Researcher: The starting design is a nanobody of 113 residues, numbered sequentially along the chain: QVQLQESGGGLVQAGGSLRLSCAASGNIYSIPAVGWYRQAPGKEREFVAAIFRDGDTFYADSVKGRFTISRDNAKNTVYLQMNSLKPEDTAVYYCASKALGYWGQGTQVTVSS

Its target is an Immunity protein 40 domain-containing protein from Pseudomonas, possibly just one domain of it: MVIFWSEEIDAILDAGDSLESSGVRNWALTPVQAIDAIVRLSDAGVAILGGDVYVLGLGHVEQDYNSWFCNKDNFESEADFVVRSALEAREYVECYGVSNDGVFFALVPRA

Modelled complex:
């Protein structure tokens, strides 16, 4: 079994389509799958450092080079960072998914 | 094309209360989440609280139990009720949709000891 992040994190993210064929050790999640994964990562105490947007092209998902980042602030607790990173990820996914059809998200967990 | 405008800031003694308002010029329901952020002089802007359009709320640990975020869709407005204020809460408070890049101009809250 090939682990990309950890057994626990991979079990959450593998709801999406594998990006291994594109050389990326991650999964492309639909907006609904991404929101569910964000909740489950947050419940597991795993912060989300950001993510990348993918679009359907030529019969497969391709990176469209839109992304977001969420860095921990200097005096922010780990628990606060988990909460803030999840809300920022969810906001990005909902904003982007409403405006665009055929988009997918690869989440970058703090592993 | 939504503009956000904060109001309700001011000077208050420690232990007091203030209620901040964030009025939207467009349909606030088109924004998935509205948050409050604050910046004290010489510090980085920090997250305070956020509310999603489905009603879910999020708070920083430093404000839990003292601050309450809420929304009134009929008034197109998000509120931050701030109770038990401390001098450490002194900052410029911004309402925002960080993902969409919409930020208000900020409202000053000053808590004297």
């Amino acid at each position: 079994m090939v682990i990309f992040w950890s057994e626990e994190i991979d079990a959450i993210l593998d709801a999406g389509d594998s990006l291994e064929s594109s050389g990326v050790r991650n999964w492309a999640l639909t907006p609904v799958q991404a929101i569910d994964a964000i909740v489950r990562l947050s419940d597991a105490g795993v912060a989300i450092l950001g993510g990348d947007v993918y679009v359907l092209g030529l019969g497969h998902v391709e990176q469209d080079y839109n992304s977001w980042f969420c860095n921990k602030d200097n005096f922010e607790s780990e628990a606060d960072f988990v909460v803030r990173s999840a809300l920022e990820a969810r906001e990005y996914v909902e904003c982007y998914g409403v405006s665009n059809d055929g988009v997918f998200f690869a989440l970058v967990p703090r592993a | 094309q939504v503009q956000l405008q904060e109001s309700g800031g001011g000077l208050v003694q420690a232990g007091g209360s203030l209620r901040l308002s964030c009025a939207a010029s467009g349909n606030i329901y088109s924004i998935p989440a509205v948050g409050w952020y604050r910046q004290a002089p010489g510090k980085e802007r920090e997250f305070v609280a956020a509310i999603f359009r489905d009603g879910d709320t999020f708070y920083a640990d430093s404000v839990k139990g003292r601050f309450t975020i809420s929304r009134d869709n009929a008034k197109n407005t998000v509120y931050l009720q701030m109770n038990s204020l401390k001098p450490e809460d002194t900052a410029v408070y911004y309402c925002a949709s960080k993902a969409l890049g919409y930020w208000g101009q900020g409202t000053q809250v000053t808590v004297s000891s």

How does the nanobody sit?

Modeller: The structures and binding effects I describe all come from computation, and none is a measurement. The binder lies along a target helix spanning Asp80 to Cys95. Binder Phe47, Ala50, Phe52 and Phe58 surround target Leu87, while binder Asp54 and Asp56 form salt bridges with target Arg90. Binder Ala33, Ser97, Lys98 and Ala99 gather around target Glu91, and binder Pro32 and Leu100 meet target Cys95.

Researcher: The first round is p.Phe58Met + p.Ala99Leu. Binder Phe58, in CDR2, rests on target Val83 and Leu87, and Ala99, in CDR3, on target Glu91. Would this variant beat the starting design?

Modeller: Probably not; they are predicted to be about even, so the start remains the baseline. Met58 touches target Ala86 and Leu87, and Leu99 adds target Tyr92 and Cys95. However, binder Ala33 and Leu100 lose their packing, and Lys98 its backbone hydrogen bond. Gains and losses may cancel.

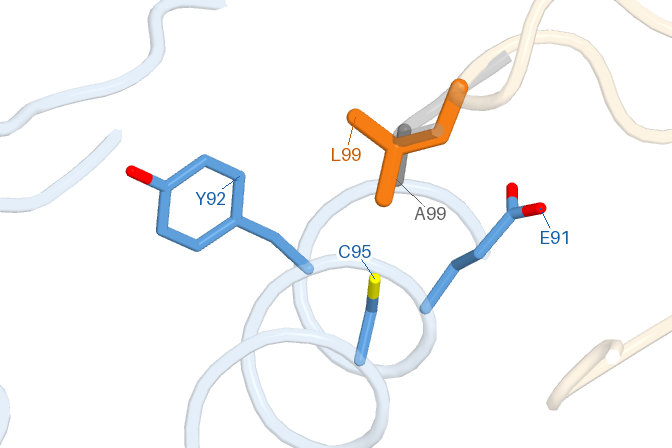
The p.Ala99Leu mutation beside target Glu91, Tyr92 and Cys95, with the old side chain gray, the new one orange and the target blue. Dashes in these pictures mark polar contacts in a single prediction; the discussion ignores those that don't recur across predictions.

Researcher: In p.Pro32Tyr + p.Phe52Tyr, CDR1's Pro32 starts against target Glu94 and Cys95, and CDR2's Phe52 against target Leu87, Arg90, Glu91 and Glu94. Is the pair likely to hurt the interaction?

Modeller: Yes, the prediction is far worse, with no reliable placement of the binder. Both mutations add bulk against the helix, so crowding is plausible, but neither can be blamed individually.

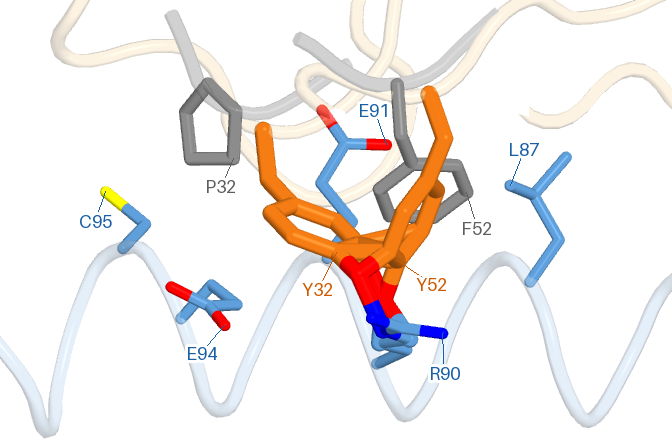
The p.Pro32Tyr + p.Phe52Tyr mutations with target Leu87, Arg90, Glu91, Glu94 and Cys95.

Researcher: Would binding be better or worse after p.Asp54Ser + p.Ala99Ser? Asp54, in CDR2, pairs with target Arg90, and Ala99 touches target Glu91.

Modeller: Much worse, by prediction, and the arrangement becomes uncertain. One serine removes a charge partner for the arginine, and the other makes a packing side chain polar. Either could be responsible.

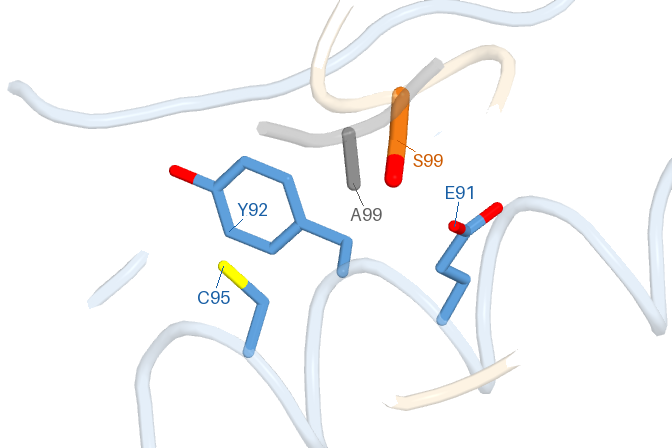
The p.Ala99Ser mutation near target Glu91, Tyr92 and Cys95.

Researcher: Leu100, in CDR3, leans on target Cys95. Is the p.Leu100Ile version a better binder than the baseline?

Modeller: No, it is predicted to be far poorer, with no dependable pose. Isoleucine is the same size but branches next to the backbone, which may disturb the loop or its fit against the cysteine.

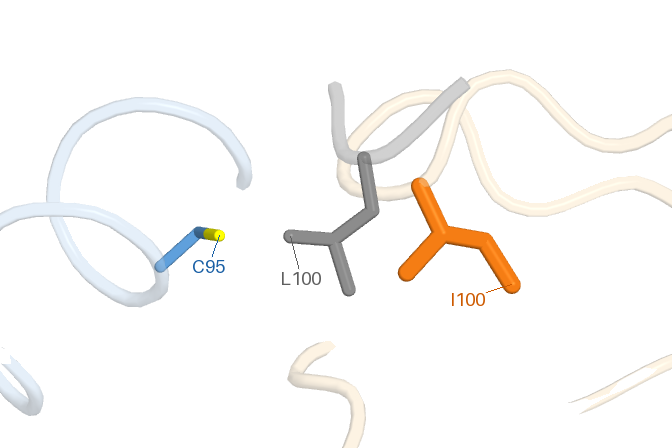
The p.Leu100Ile mutation beside target Cys95.

Researcher: Asp56, in CDR2, makes the other salt bridge to target Arg90. Is binding preserved, improved or reduced following p.Asp56Leu?

Modeller: Sharply reduced in the prediction, and the binder finds no convincing position. Leucine cannot pair with the arginine's positive charge, which is the likely cost.

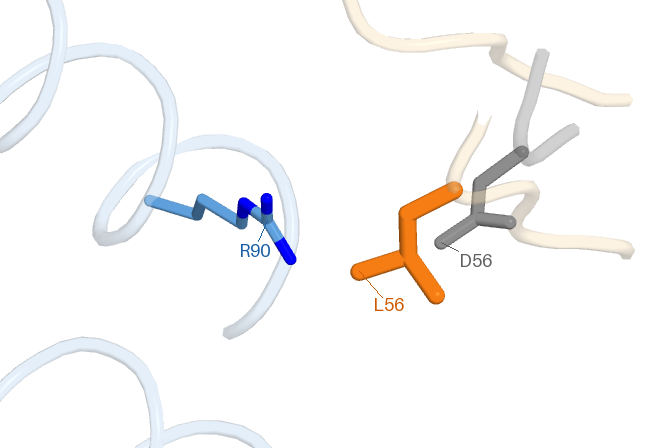
The p.Asp56Leu mutation beside target Arg90.

Researcher: Tyr59, in CDR2, only grazes target Val83. If p.Tyr59His were built, would it beat the baseline?

Modeller: Probably not; it is expected to fall short, and its pose is uncertain. So faint a contact doesn't explain the loss. The tyrosine may help support the binder's own structure.

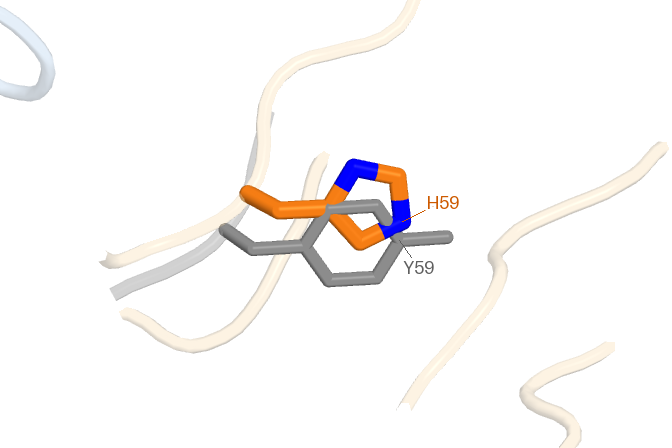
The p.Tyr59His mutation, with no target residue near enough to draw.

Researcher: Ala33, in CDR1, sits against target Glu91. Is p.Ala33Asn likely to hurt the interaction?

Modeller: Yes, predicted binding drops steeply, and no trustworthy complex emerges. Asparagine could in principle hydrogen-bond to a glutamate, but there may be room here for little more than a methyl group.

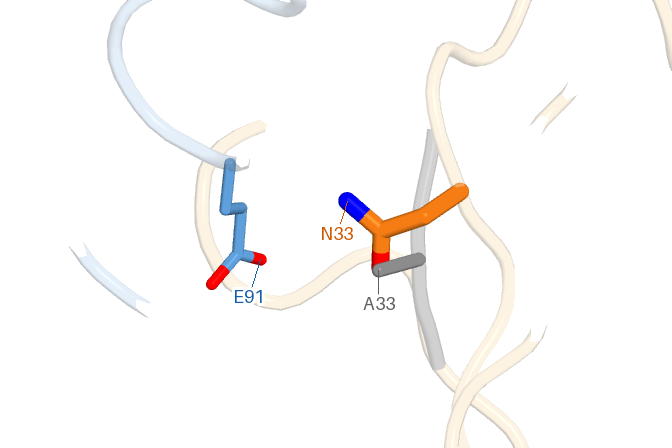
The p.Ala33Asn mutation beside target Glu91.

Researcher: Back at Phe58, which covers target Val83 and Leu87, would binding be better or worse after p.Phe58Tyr alone?

Modeller: Better, according to the prediction, and this becomes the baseline. Tyr58 keeps both contacts, so packing alone doesn't explain the gain. The ring still covers the hydrophobic patch, and its new hydroxyl may suit the polar edge near target Arg90.

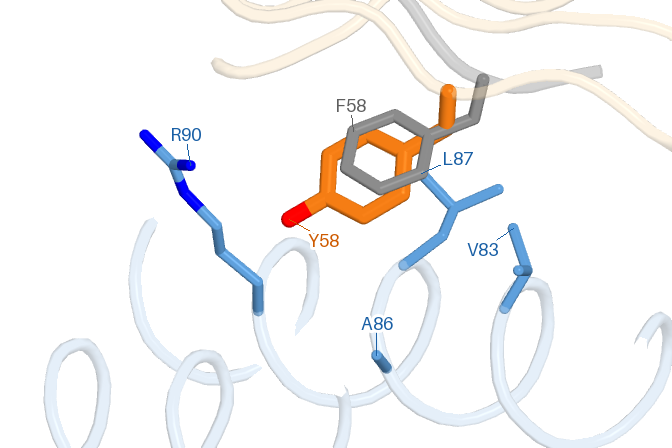
The p.Phe58Tyr mutation with target Val83, Ala86, Leu87 and Arg90.

Researcher: Lys98, in CDR3, forms a salt bridge with target Glu88 and a backbone hydrogen bond to target Glu91, and lies near target Arg84. Does p.Lys98Asn make a better binder than the Tyr58 baseline?

Modeller: No, they are predicted to be on par, so lysine stays. Asn98 only brushes the two glutamates. Losing the salt bridge may be offset by relieving repulsion from the arginine.

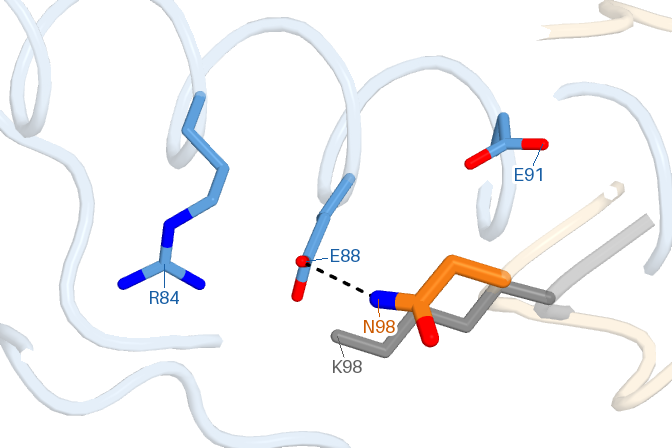
The p.Lys98Asn mutation with target Arg84, Glu88 and Glu91.

Researcher: In this baseline, Ala99 touches target Glu91 and makes a backbone hydrogen bond to it. Is binding preserved, improved or reduced following p.Ala99Tyr?

Modeller: Reduced, the model suggests. Tyr99 reaches target Glu91, Tyr92 and Cys95, but the hydrogen bond disappears. The large ring may push the loop out of position, costing more than the extra contact provides.

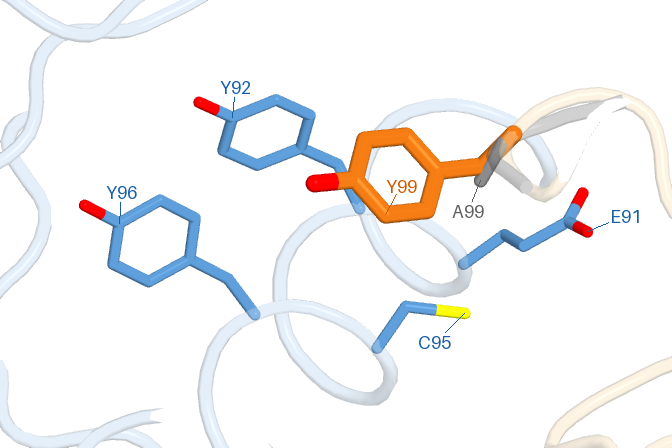
The p.Ala99Tyr mutation with target Glu91, Tyr92, Cys95 and Tyr96.

Researcher: Next is p.Ala33Trp + p.Phe52Trp. Both residues touch target Glu91, and Phe52 also meets target Leu87, Arg90 and Glu94. Would that beat the baseline?

Modeller: Probably not; it is predicted to fall far short, without a credible pose. Two tryptophans probably overfill the space around the glutamate, though their effects can't be separated.

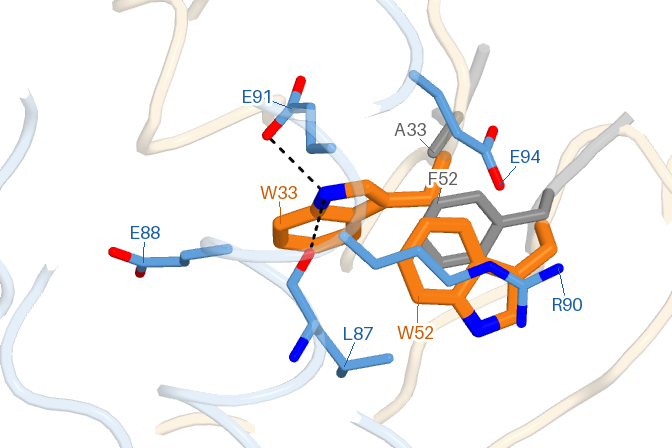
The p.Ala33Trp + p.Phe52Trp mutations with target Leu87, Glu88, Arg90, Glu91 and Glu94.

Researcher: What about p.Ala33Glu alone, where the alanine meets target Glu91? Is that likely to hurt?

Modeller: Yes, badly, in the prediction, and the binder's position is unresolved. Like charges would face each other, but neutral asparagine also fares poorly here, so size may be the shared problem.

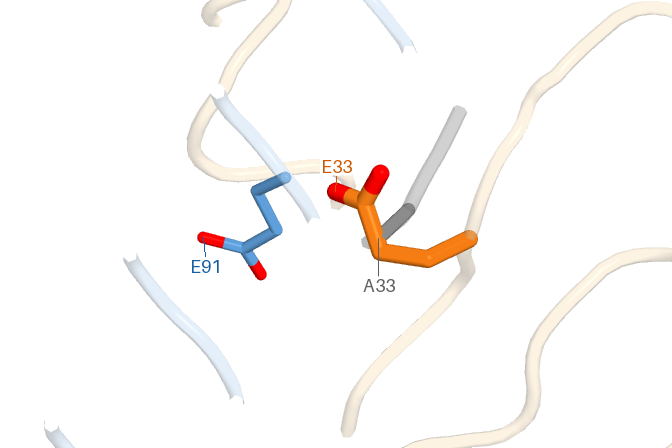
The p.Ala33Glu mutation beside target Glu91.

Researcher: Would binding be better or worse after p.Asp56Gly, at the aspartate that pairs with target Arg90?

Modeller: Worse, as modelled. Gly56 makes no consistent contact, and binder Asp54 now lies near the like-charged target Glu94. Binder Phe47, Asp61 and Lys98 also lose packing on target Arg84, Asp80 and Glu88, respectively. Together with the leucine result, this suggests the salt bridge helps seat the whole binder.

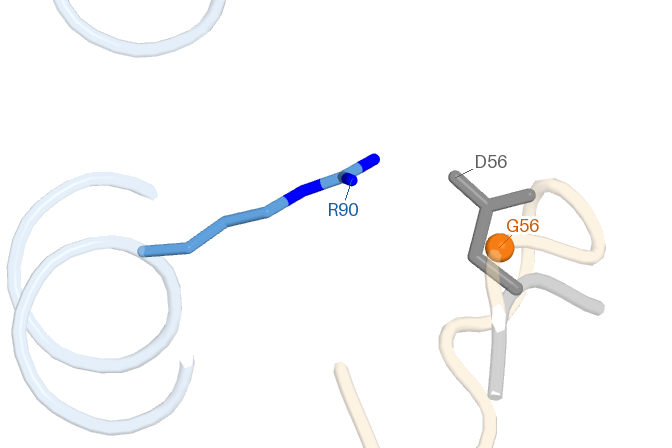
The p.Asp56Gly mutation beside target Arg90.

Researcher: Ala99 still has its packing and backbone hydrogen bond with target Glu91. Is the p.Ala99Val version a better binder than the baseline?

Modeller: Yes, it is predicted to be far better, and it joins Tyr58 in the baseline. Val99 packs against target Glu91 and Tyr92. Binder Pro32 gains contact with target Glu91, and framework Glu44 with target Phe75, although binder Lys98 loses its backbone hydrogen bond. Valine probably fills a small gap where tyrosine is too bulky. Leucine might also be too long, but it appears only alongside another mutation.

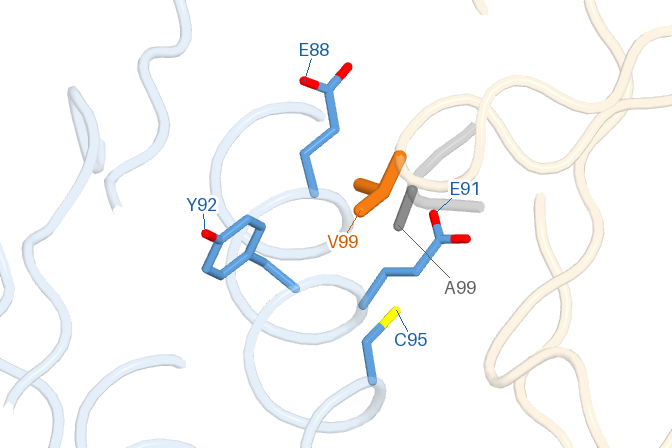
The p.Ala99Val mutation with target Glu88, Glu91, Tyr92 and Cys95.

Researcher: Ala50, in CDR2, rests on target Leu87. Is binding preserved, improved or reduced following p.Ala50Gly?

Modeller: Reduced in the prediction, so the baseline stands. Gly50 hardly reaches the leucine, and binder Glu44 and Glu46 lose contact with target Phe75. With its neighbours unchanged, removing the methyl group may leave a cavity.

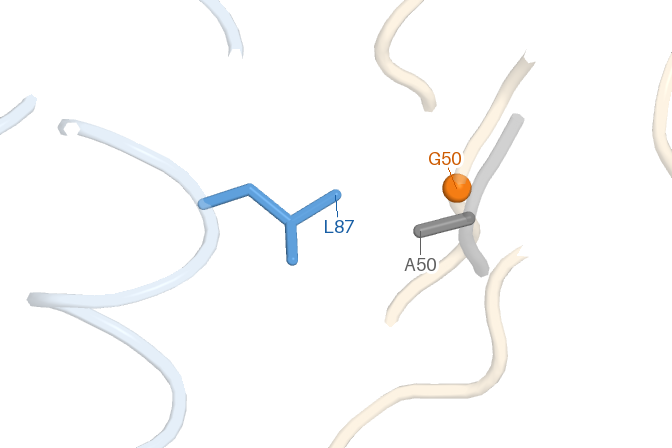
The p.Ala50Gly mutation beside target Leu87.

Researcher: Now take p.Ala50Gly + p.Phe52Leu. Ala50 touches target Leu87, and Phe52 spans target Leu87, Arg90, Glu91 and Glu94. Would the pair beat the baseline?

Modeller: Most likely, yes; predicted binding improves, and both mutations are carried forward. Gly50 still just skims target Leu87, and Leu52 packs only against target Arg90. Binder Phe47 gains target Val83, and Tyr58 gains target Ala86. Binder Glu44 leaves the like-charged target Asp73, although Asp54 approaches target Glu94.

Since glycine alone is unfavorable, leucine makes the difference in this setting, perhaps because the two smaller residues let the binder settle differently on the helix. Whether leucine would help without glycine is unknown.

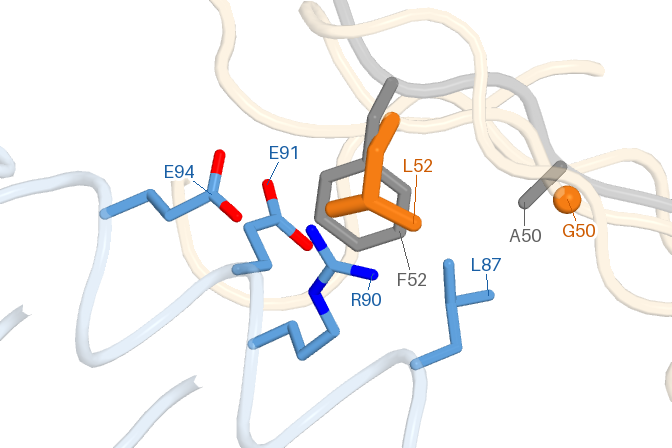
The p.Ala50Gly + p.Phe52Leu mutations with target Leu87, Arg90, Glu91 and Glu94.

Researcher: Pro32 now touches target Glu91, Glu94 and Cys95. Is p.Pro32Val likely to hurt the interaction?

Modeller: No, predicted binding stays about the same, and proline is kept. Val32 touches the same residues, though binder Asp56 and Tyr58 lose packing on target Arg90. A compact nonpolar side chain seems sufficient here.

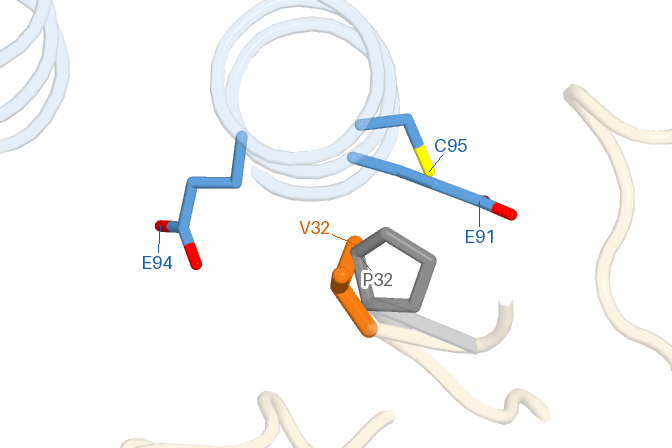
The p.Pro32Val mutation with target Glu91, Glu94 and Cys95.

Researcher: Which design comes out best overall?

Modeller: The one carrying p.Ala50Gly + p.Phe52Leu + p.Phe58Tyr + p.Ala99Val. It has a confidently modelled interface and is predicted to bind far better than the start. Its sequence is: QVQLQESGGGLVQAGGSLRLSCAASGNIYSIPAVGWYRQAPGKEREFVAGILRDGDTYYADSVKGRFTISRDNAKNTVYLQMNSLKPEDTAVYYCASKVLGYWGQGTQVTVSS

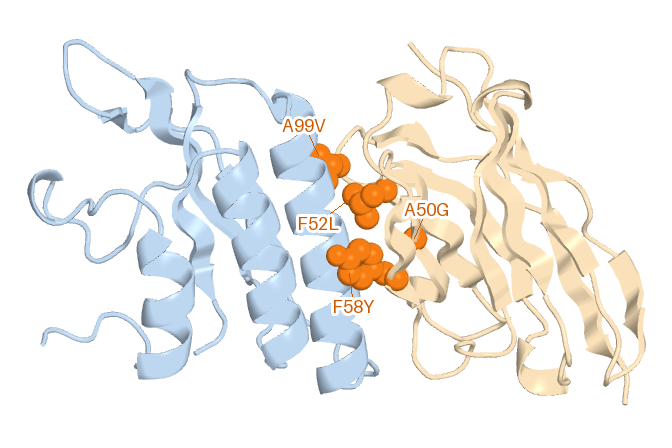
The final complex, with the target pale blue, the binder pale orange and side chains that differ from the start as orange spheres.

Researcher: So what does this target want from a binder?

Modeller: The predictions favor a close fit along its helix. Target Val83, Ala86 and Leu87 take aromatic cover from binder Phe47 and Tyr58. Target Arg90 takes salt bridges from binder Asp54 and Asp56, packing from Leu52 and, in the final model, a hydrogen bond from Tyr58. The evidence for keeping an acid is clearest at position 56.

Around target Glu91, Tyr92 and Cys95, they favor compact binder residues: proline or valine at 32, alanine at 33 and valine at 99, with Ser97 hydrogen-bonding to the glutamate and leucine kept at 100. Binder position 98 tolerates asparagine despite losing its salt bridge.

They argue against enlarging binder position 33, putting tyrosine at 99, or introducing isoleucine at 100 or histidine at 59. Larger rings at 52 are suspect, though seen only in pairs, and glycine at 50 is favored only with leucine at 52.